Engineer: The target is a bacterial response regulator with a CheY-like receiver domain and a winged-helix DNA-binding domain. Its sequence, which may cover just one domain, is: MRTALIIEDNDNNLELIRFILQQAGYRVRFAMTGEEGVQQALTIPPDFIVLDIQLPDINGLEVLKRIRAHPVGKTVPIIAMTSYAMSGDRERLLEAGCTSYIEKPIDPMTVIAQIQAVIGKETS

The starting nanobody is: QVQLVESGGGLVQPGGSLRLSCAASGRGFSIPTINWVRQPPGKGLEWVSGILIGYNYAVYADSVEGRFTIIRDNDKKMVYLQMTSLKTEDTAVYYCAKDSYTKGSDERIFVSEGQGTQVTVSS

Here is the predicted structure of the unmutated complex.
Amino acid sequence: MRTALIIEDNDNNLELIRFILQQAGYRVRFAMTGEEGVQQALTIPPDFIVLDIQLPDINGLEVLKRIRAHPVGKTVPIIAMTSYAMSGDRERLLEAGCTSYIEKPIDPMTVIAQIQAVIGKETS
Amino acid sequence: QVQLVESGGGLVQPGGSLRLSCAASGRGFSIPTINWVRQPPGKGLEWVSGILIGYNYAVYADSVEGRFTIIRDNDKKMVYLQMTSLKTEDTAVYYCAKDSYTKGSDERIFVSEGQGTQVTVSS
Repeated sequence: MRTALIIEDNDNNLELIRFILQQAGYRVRFAMTGEEGVQQALTIPPDFIVLDIQLPDINGLEVLKRIRAHPVGKTVPIIAMTSYAMSGDRERLLEAGCTSYIEKPIDPMTVIAQIQAVIGKETS
Repeated sequence: QVQLVESGGGLVQPGGSLRLSCAASGRGFSIPTINWVRQPPGKGLEWVSGILIGYNYAVYADSVEGRFTIIRDNDKKMVYLQMTSLKTEDTAVYYCAKDSYTKGSDERIFVSEGQGTQVTVSS
């Protein structure tokens, strides 16, 4: 059973993603600030991370960089959630170390398929 | 603080129907999710169904999908579990509960304020 870490400060987005991931068979931890997210990712490594780029304390690009700077966080899949899909934003996210991204607003009907396209489906 | 209290259980024959109620008190629907869990005789708790209140989006365990439906009533601050095509294996004490979660923990814990409501499906 794989474990997700959700880094997200918005209650509605957090609850949506947590609920959907738990229903898909994942164990779920969460952090509501970027600094807390980095600490959890490196202290208790998850199998993948869902990261909102818009956070109250530090930019999600900085979260990506900090996680990738340590060997513990070097290879973990990180899926970024962003409202920005403009030219250059995708390149910045990938350059900072994200594996893929999902454009907000998040759709409960499709988001699990988007995540599983990156990390593979759960095997029973 | 939101308190969830379930009611509406009873004795019903296989193939029958029953509607359980979950009353939310205190701050009403200030919590993001409500879940139905059940405890069959001699067994542990089993998750049945849940709803994202703000999205009116419900999900179901495989064993009940197609037979059970969650219904949200915002005006009455109620969530219902409409059960149809009931089977003897649906016999259990049913609880409505909120998720409890702690930062840094991946453990899913359900919290209920009620004593549960007994559903018995028997010939």

Where does it sit?

Analyst: Mainly on a target helix carrying E15, L16, R18, F19, I20, Q22 and Q23. Beside that helix lie the target's loop residues P108 and M109, and a strand that includes R27 through F30. Numbering is sequential along each chain, with no antibody scheme applied. All structures and binding outcomes here are computed, and none has been measured.

Engineer: Characterise the binding outcome of I51L/Y101S.

Analyst: Predicted binding is impaired, so the start remains our working design. Binder Y101 rests against target R18 and F30, while I51 only grazes target F19. The mutant has no reliable pose. Serine may be too short to cover the tyrosine's patch, but the two substitutions cannot be separated.

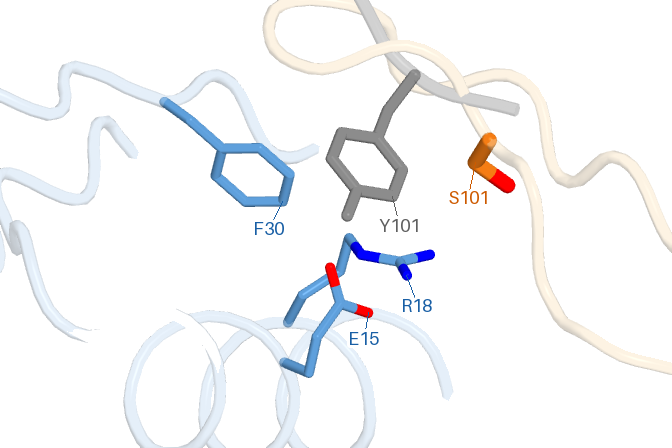
Y101S near target E15, R18 and F30, with the old side chain gray, the new one orange and target residues blue. These views use one predicted model apiece and draw its polar contacts as dashes; some don't hold up in repeat predictions, and the text doesn't count them.

Engineer: How should P32K/S105F rank against the working design?

Analyst: Below it, by prediction. Binder P32 lies against target E15, and S105 skims V28 and R29 on the target strand. Both replacements are bulkier and might crowd the interface, though without a dependable model of the complex that is only an inference.

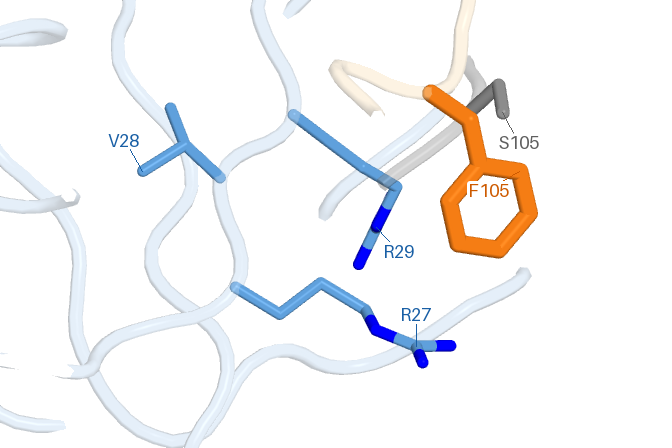
S105F beside target R27, V28 and R29.

Engineer: Which is expected to bind more tightly, R108K or the working design?

Analyst: The working design is. Binder R108 packs against target Q22 and hydrogen-bonds to it, whereas the lysine mutant cannot be placed with confidence. Lysine keeps the charge, which suggests that arginine's reach or its broad hydrogen-bonding group matters here.

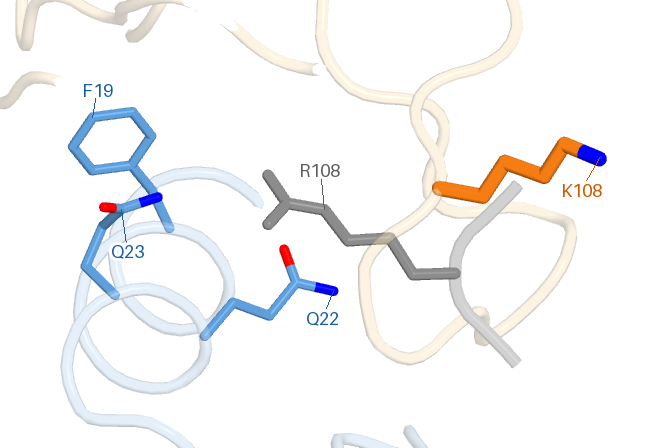
R108K with target F19, Q22 and Q23.

Engineer: Would skipping Y101D/G104S mean missing a better binder?

Analyst: No, predicted binding declines. Binder Y101 covers target R18 and F30, and G104 brushes target R29, F30 and Q40. No convincing pose emerges for the mutant. A short, charged aspartate may suit the F30 ring poorly, or serine may disturb a loop shape that glycine allows.

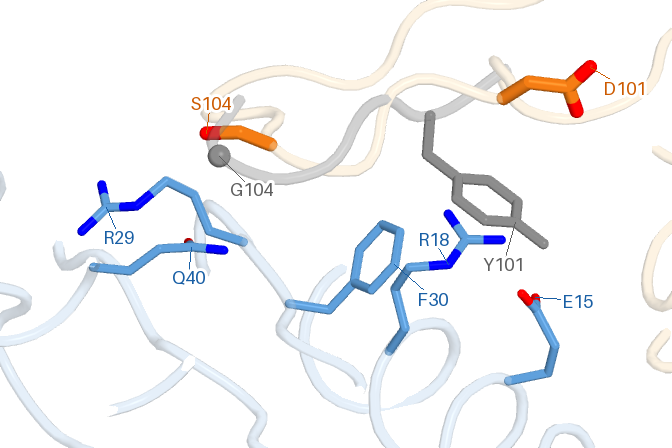
Y101D/G104S laid onto the earlier design's pose, with target E15, R18, R29, F30 and Q40.

Engineer: Is T102K a stronger binder?

Analyst: No, it is predicted to bind about as well, and it is not carried forward. Either side chain makes only glancing contact with target F30. Binder P32 picks up target N12, and the S100 backbone hydrogen-bonds to target R18, without an evident net benefit.

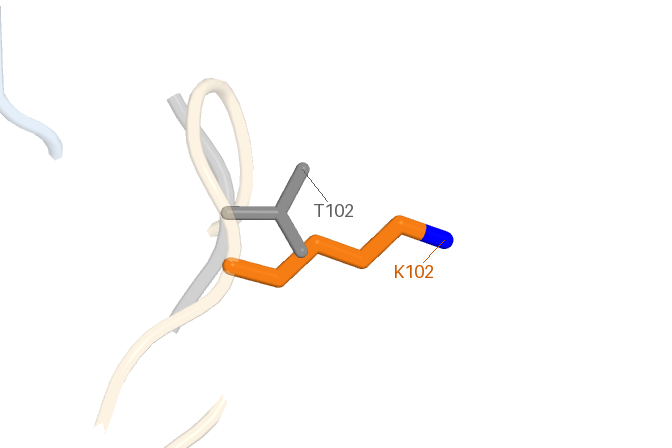
T102K, with no target residue close enough to be drawn.

Engineer: Is the effect of L52V on affinity positive, negative or null?

Analyst: Positive in the prediction, so this becomes the working design. Leucine contacts L16 and F19 on the target helix, and valine keeps both while adding E15. Binder Y55 gains packing on target N12 and a hydrogen bond to N13, and binder Y57 trades target M109 for L16. The shorter hydrophobic side chain may let its neighbours settle closer to the helix.

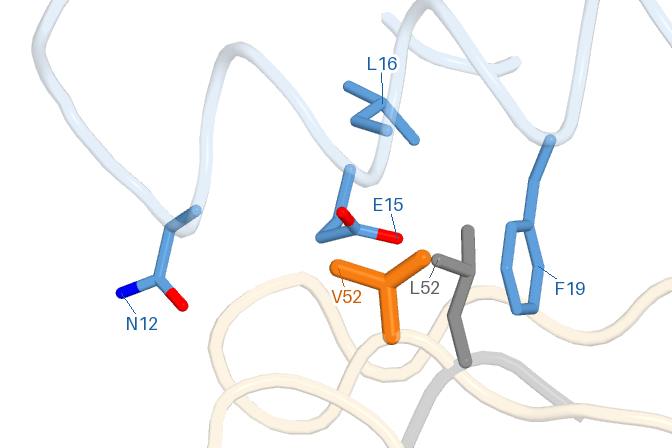
L52V among target N12, E15, L16 and F19.

Engineer: What is the binding outcome of I51T/D106G?

Analyst: Severely impaired binding is predicted. Binder D106 forms a salt bridge with target R27, which glycine cannot supply, while I51 hardly reaches target F19. The mutant yields no trustworthy pose. Losing the acid is a plausible cause, although a polar residue at 51 could also unsettle the nanobody.

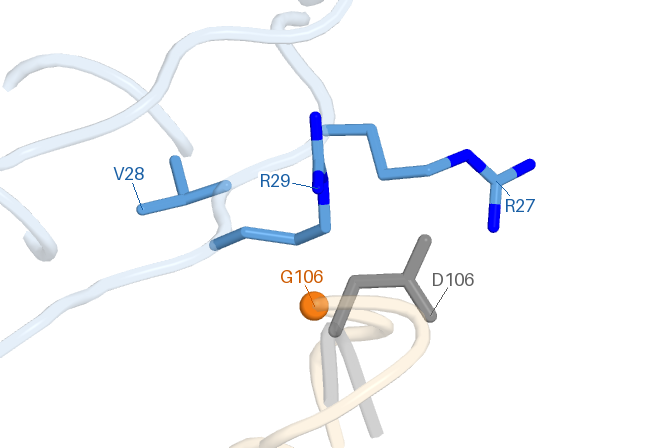
D106G opposite target R27, V28 and R29.

Engineer: Where does Y101Q/D106E rank against the working design?

Analyst: Above it in predicted binding, and both substitutions are kept. Binder Q101 gives up the tyrosine's packing and hydrogen bond with target E15, but stays against R18 and F30 and hydrogen-bonds to R18. The longer E106 touches both target R27 and R29, moving the salt bridge to R29. Neither earns sole credit, but position 101 evidently does not require a ring.

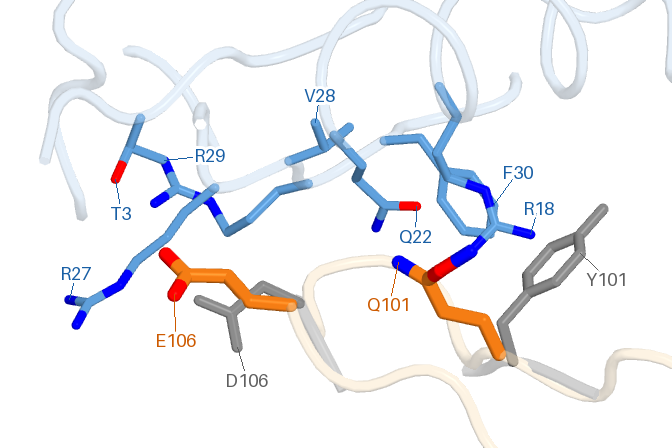
Y101Q/D106E with target T3, R18, Q22 and R27 through F30.

Engineer: Compare P32A with the working design: which binds more tightly?

Analyst: P32A does in the prediction, and it is carried forward. Proline presses on target D11 and E15, whereas alanine just grazes E15. Binder I31 takes over the D11 contact, and T33 exchanges packing on E15 for a hydrogen bond. Binder W47 meets target Q23, though the Y60 backbone loses its bond there. A repulsive approach between binder D99 and target E15 also disappears. Removing proline probably lets the surrounding residues fit better.

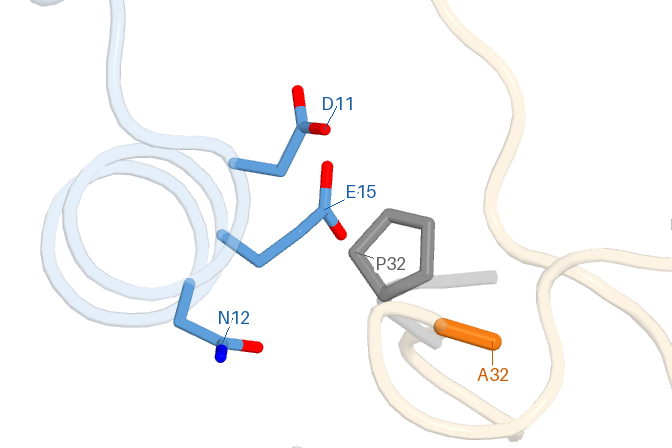
P32A near target D11, N12 and E15.

Engineer: Would leaving A32G/V52T off the panel cost us a better binder?

Analyst: No, computed binding falls. Binder position 32 stays marginal, while T52 loses target L16. Binder T33 loses its hydrogen bond to target E15, and W47 and Y57 lose target Q23 and F19, respectively. Threonine resembles valine in shape but brings a hydroxyl to a hydrophobic patch, and glycine may loosen the loop. Either could contribute.

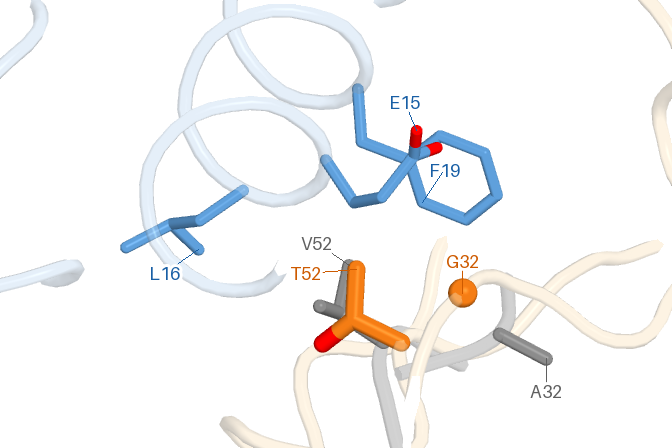
A32G/V52T with target E15, L16 and F19.

Engineer: Does G104L/E106R make a stronger binder?

Analyst: No, it is predicted to be far weaker. In the working design, G104 shares a backbone-to-backbone hydrogen bond with target F30, and E106 forms salt bridges with target R27 and R29 plus a hydrogen bond to T3. All those bonds vanish, leaving L104 against R29 and R106 against R27. Binder Q101 and K103 also lose contacts. Charge repulsion and added bulk could both displace this loop.

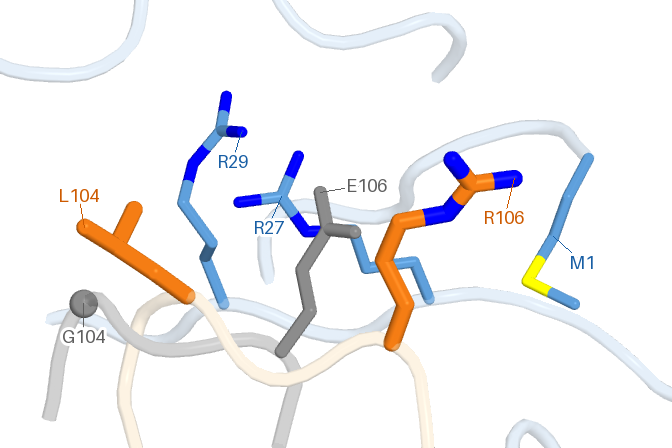
G104L/E106R with target M1, R27 and R29, the old binder laid onto the new pose.

Engineer: Does Y57M raise affinity, lower it or leave it alone?

Analyst: It lowers predicted affinity. Binder Y57 spans target L16, F19, I20, P108 and M109, joining helix to loop. Methionine keeps all but M109, and gains by binder I31 and W47 do not compensate. The broad ring probably fills this hydrophobic surface better than a flexible chain.

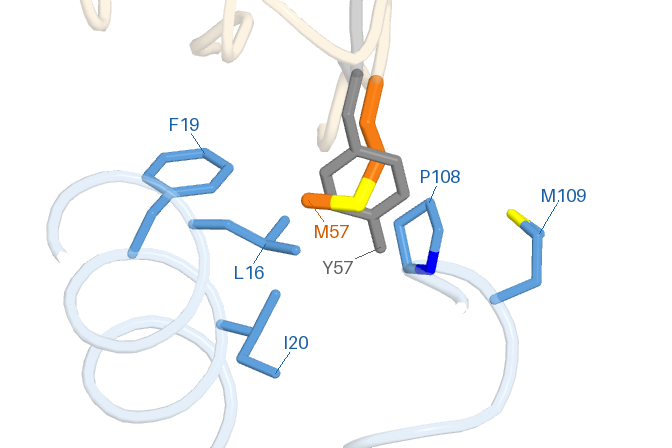
Y57M against target L16, F19, I20, P108 and M109.

Engineer: How would you characterise binding with E106Q?

Analyst: Impaired, according to the prediction. Glutamine retains the packing on target T3, R27 and R29 and the hydrogen bond to T3, but loses the salt bridges. The backbone bond between binder G104 and target F30 goes too. With side-chain size nearly unchanged, this points to the value of negative charge at 106.

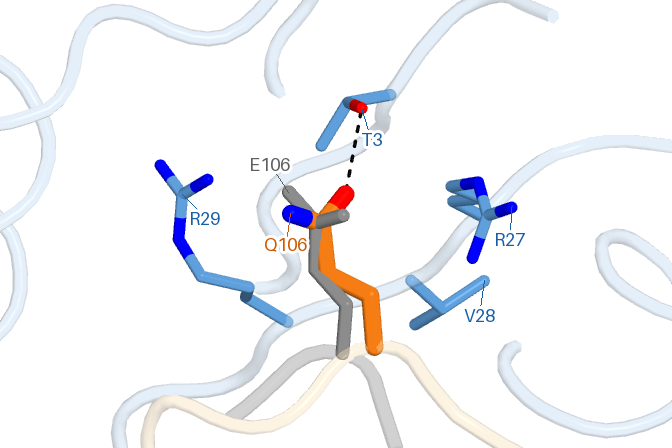
E106Q beside target T3, R27, V28 and R29.

Engineer: How does T33K rank against the working design?

Analyst: Far below it in predicted binding. Binder T33 hydrogen-bonds to target E15 and nestles against F19. Lysine might seem a natural partner for E15, yet the mutant has no credible pose. It may be too long for the space, or be repelled by target R18.

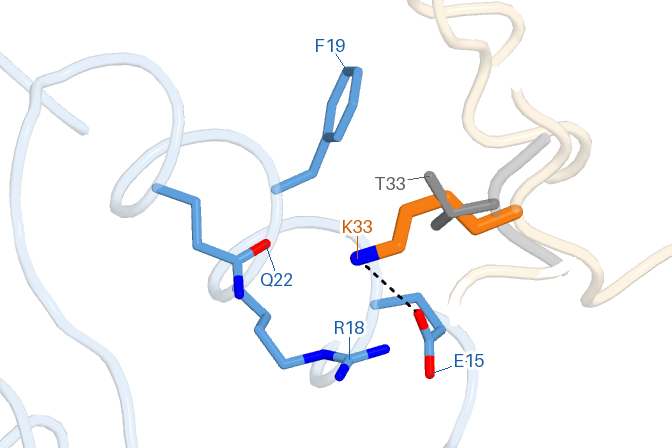
T33K near target E15, R18, F19 and Q22.

Engineer: Which is the tighter binder, I31Q/V59M or the working design?

Analyst: The mutant, by prediction, so both substitutions join the working design. Binder Q31 contacts target D11 as isoleucine does, while M59 keeps target F19 and extends to Q23. Binder W47 gains F19, and R108 hydrogen-bonds to Q23 and no longer sits close to target R18. Methionine's reach is a plausible explanation, but its effect is not isolated.

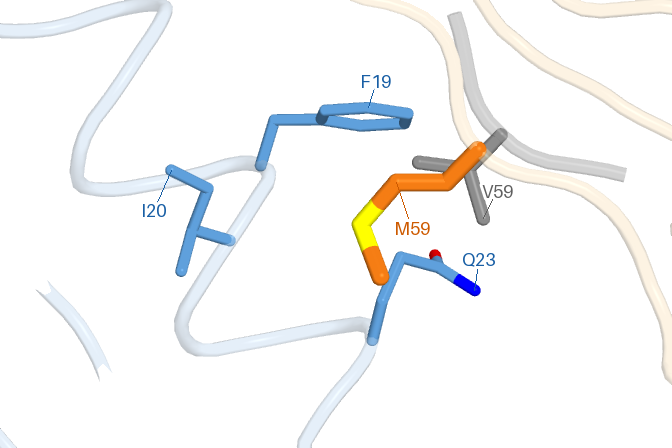
V59M with target F19, I20 and Q23.

Engineer: Would omitting R108D mean overlooking a better binder?

Analyst: No, binding is expected to decline. Arginine hydrogen-bonds to target Q22 and Q23 and lies against Q22. Aspartate keeps the Q22 bond and adds a salt bridge to target R18, but loses the packing and the Q23 bond. As with R108K, arginine's length and shape seem to matter more than charge alone.

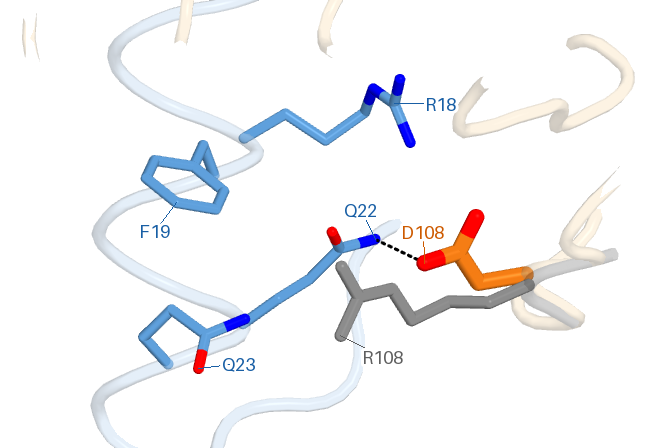
R108D among target R18, F19, Q22 and Q23.

Engineer: Is G54H a stronger binder?

Analyst: No, its modelled binding is about the same, so glycine stays. Glycine scarcely meets target N12, while histidine packs against it and forms a hydrogen bond. The contacts do not explain why this brings no gain.

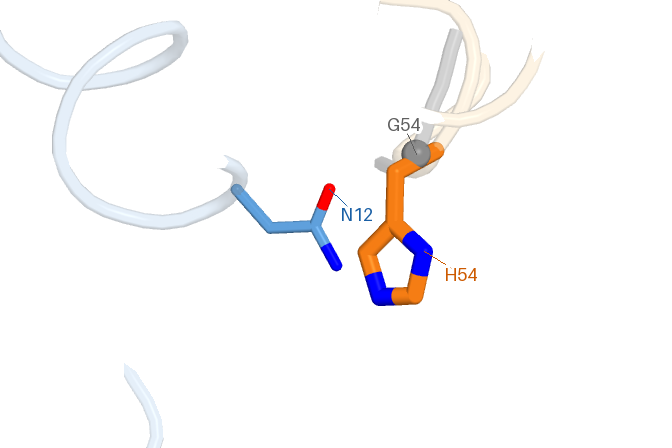
G54H beside target N12.

Engineer: Is the effect of N35S on affinity positive, negative or null?

Analyst: Positive as computed, and the substitution is kept. Both side chains only skim target F19. Elsewhere, the binder's D99 backbone gains a hydrogen bond to target R18, and Q101 packs against target V28. However, binder Q101, G104 and R108 lose hydrogen bonds to target R18, F30 and Q22, respectively, and R108 again nears the like-charged R18. These mixed changes offer no clear explanation.

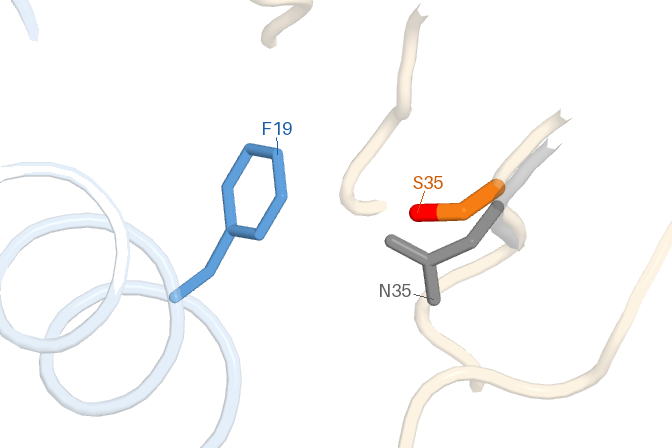
N35S near target F19.

Engineer: Which design is best overall?

Analyst: The one carrying I31Q/P32A/N35S/L52V/V59M/Y101Q/D106E. It has a confidently modelled interface and is predicted to bind far better than the start. Its sequence is: QVQLVESGGGLVQPGGSLRLSCAASGRGFSQATISWVRQPPGKGLEWVSGIVIGYNYAMYADSVEGRFTIIRDNDKKMVYLQMTSLKTEDTAVYYCAKDSQTKGSEERIFVSEGQGTQVTVSS

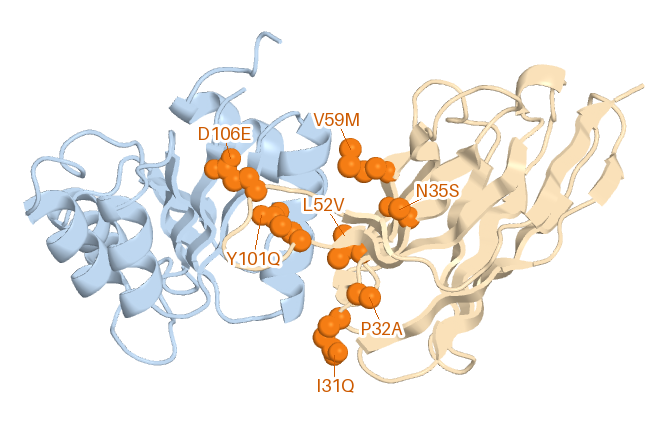
The final complex, with the target pale blue, the binder pale orange and side chains that differ from the start as orange spheres.

Engineer: What does this target want from a binder?

Analyst: The predictions favor hydrophobic cover over target L16, F19, I20 and the neighbouring loop. The binder supplies it with compact V52, aromatic W47, Y55 and Y57, and the longer M59. They also favor alanine over proline at binder position 32, serine at 35, and a small hydrogen-bonding T33 facing target E15.

Along the target strand, they favor an acid at binder position 106 facing R27 and R29, with Q101 against V28 and F30. Binder K103 and D99 form salt bridges with target E36 and R18, while arginine at 108 reaches target Q22 and Q23.

They argue against lysine at binder position 33, methionine at 57, a neutral residue at 106, and lysine or aspartate at 108. Paired substitutions add less certain warnings against a polar residue at 52, short side chains at 101, replacing G104, and positive charge at 106.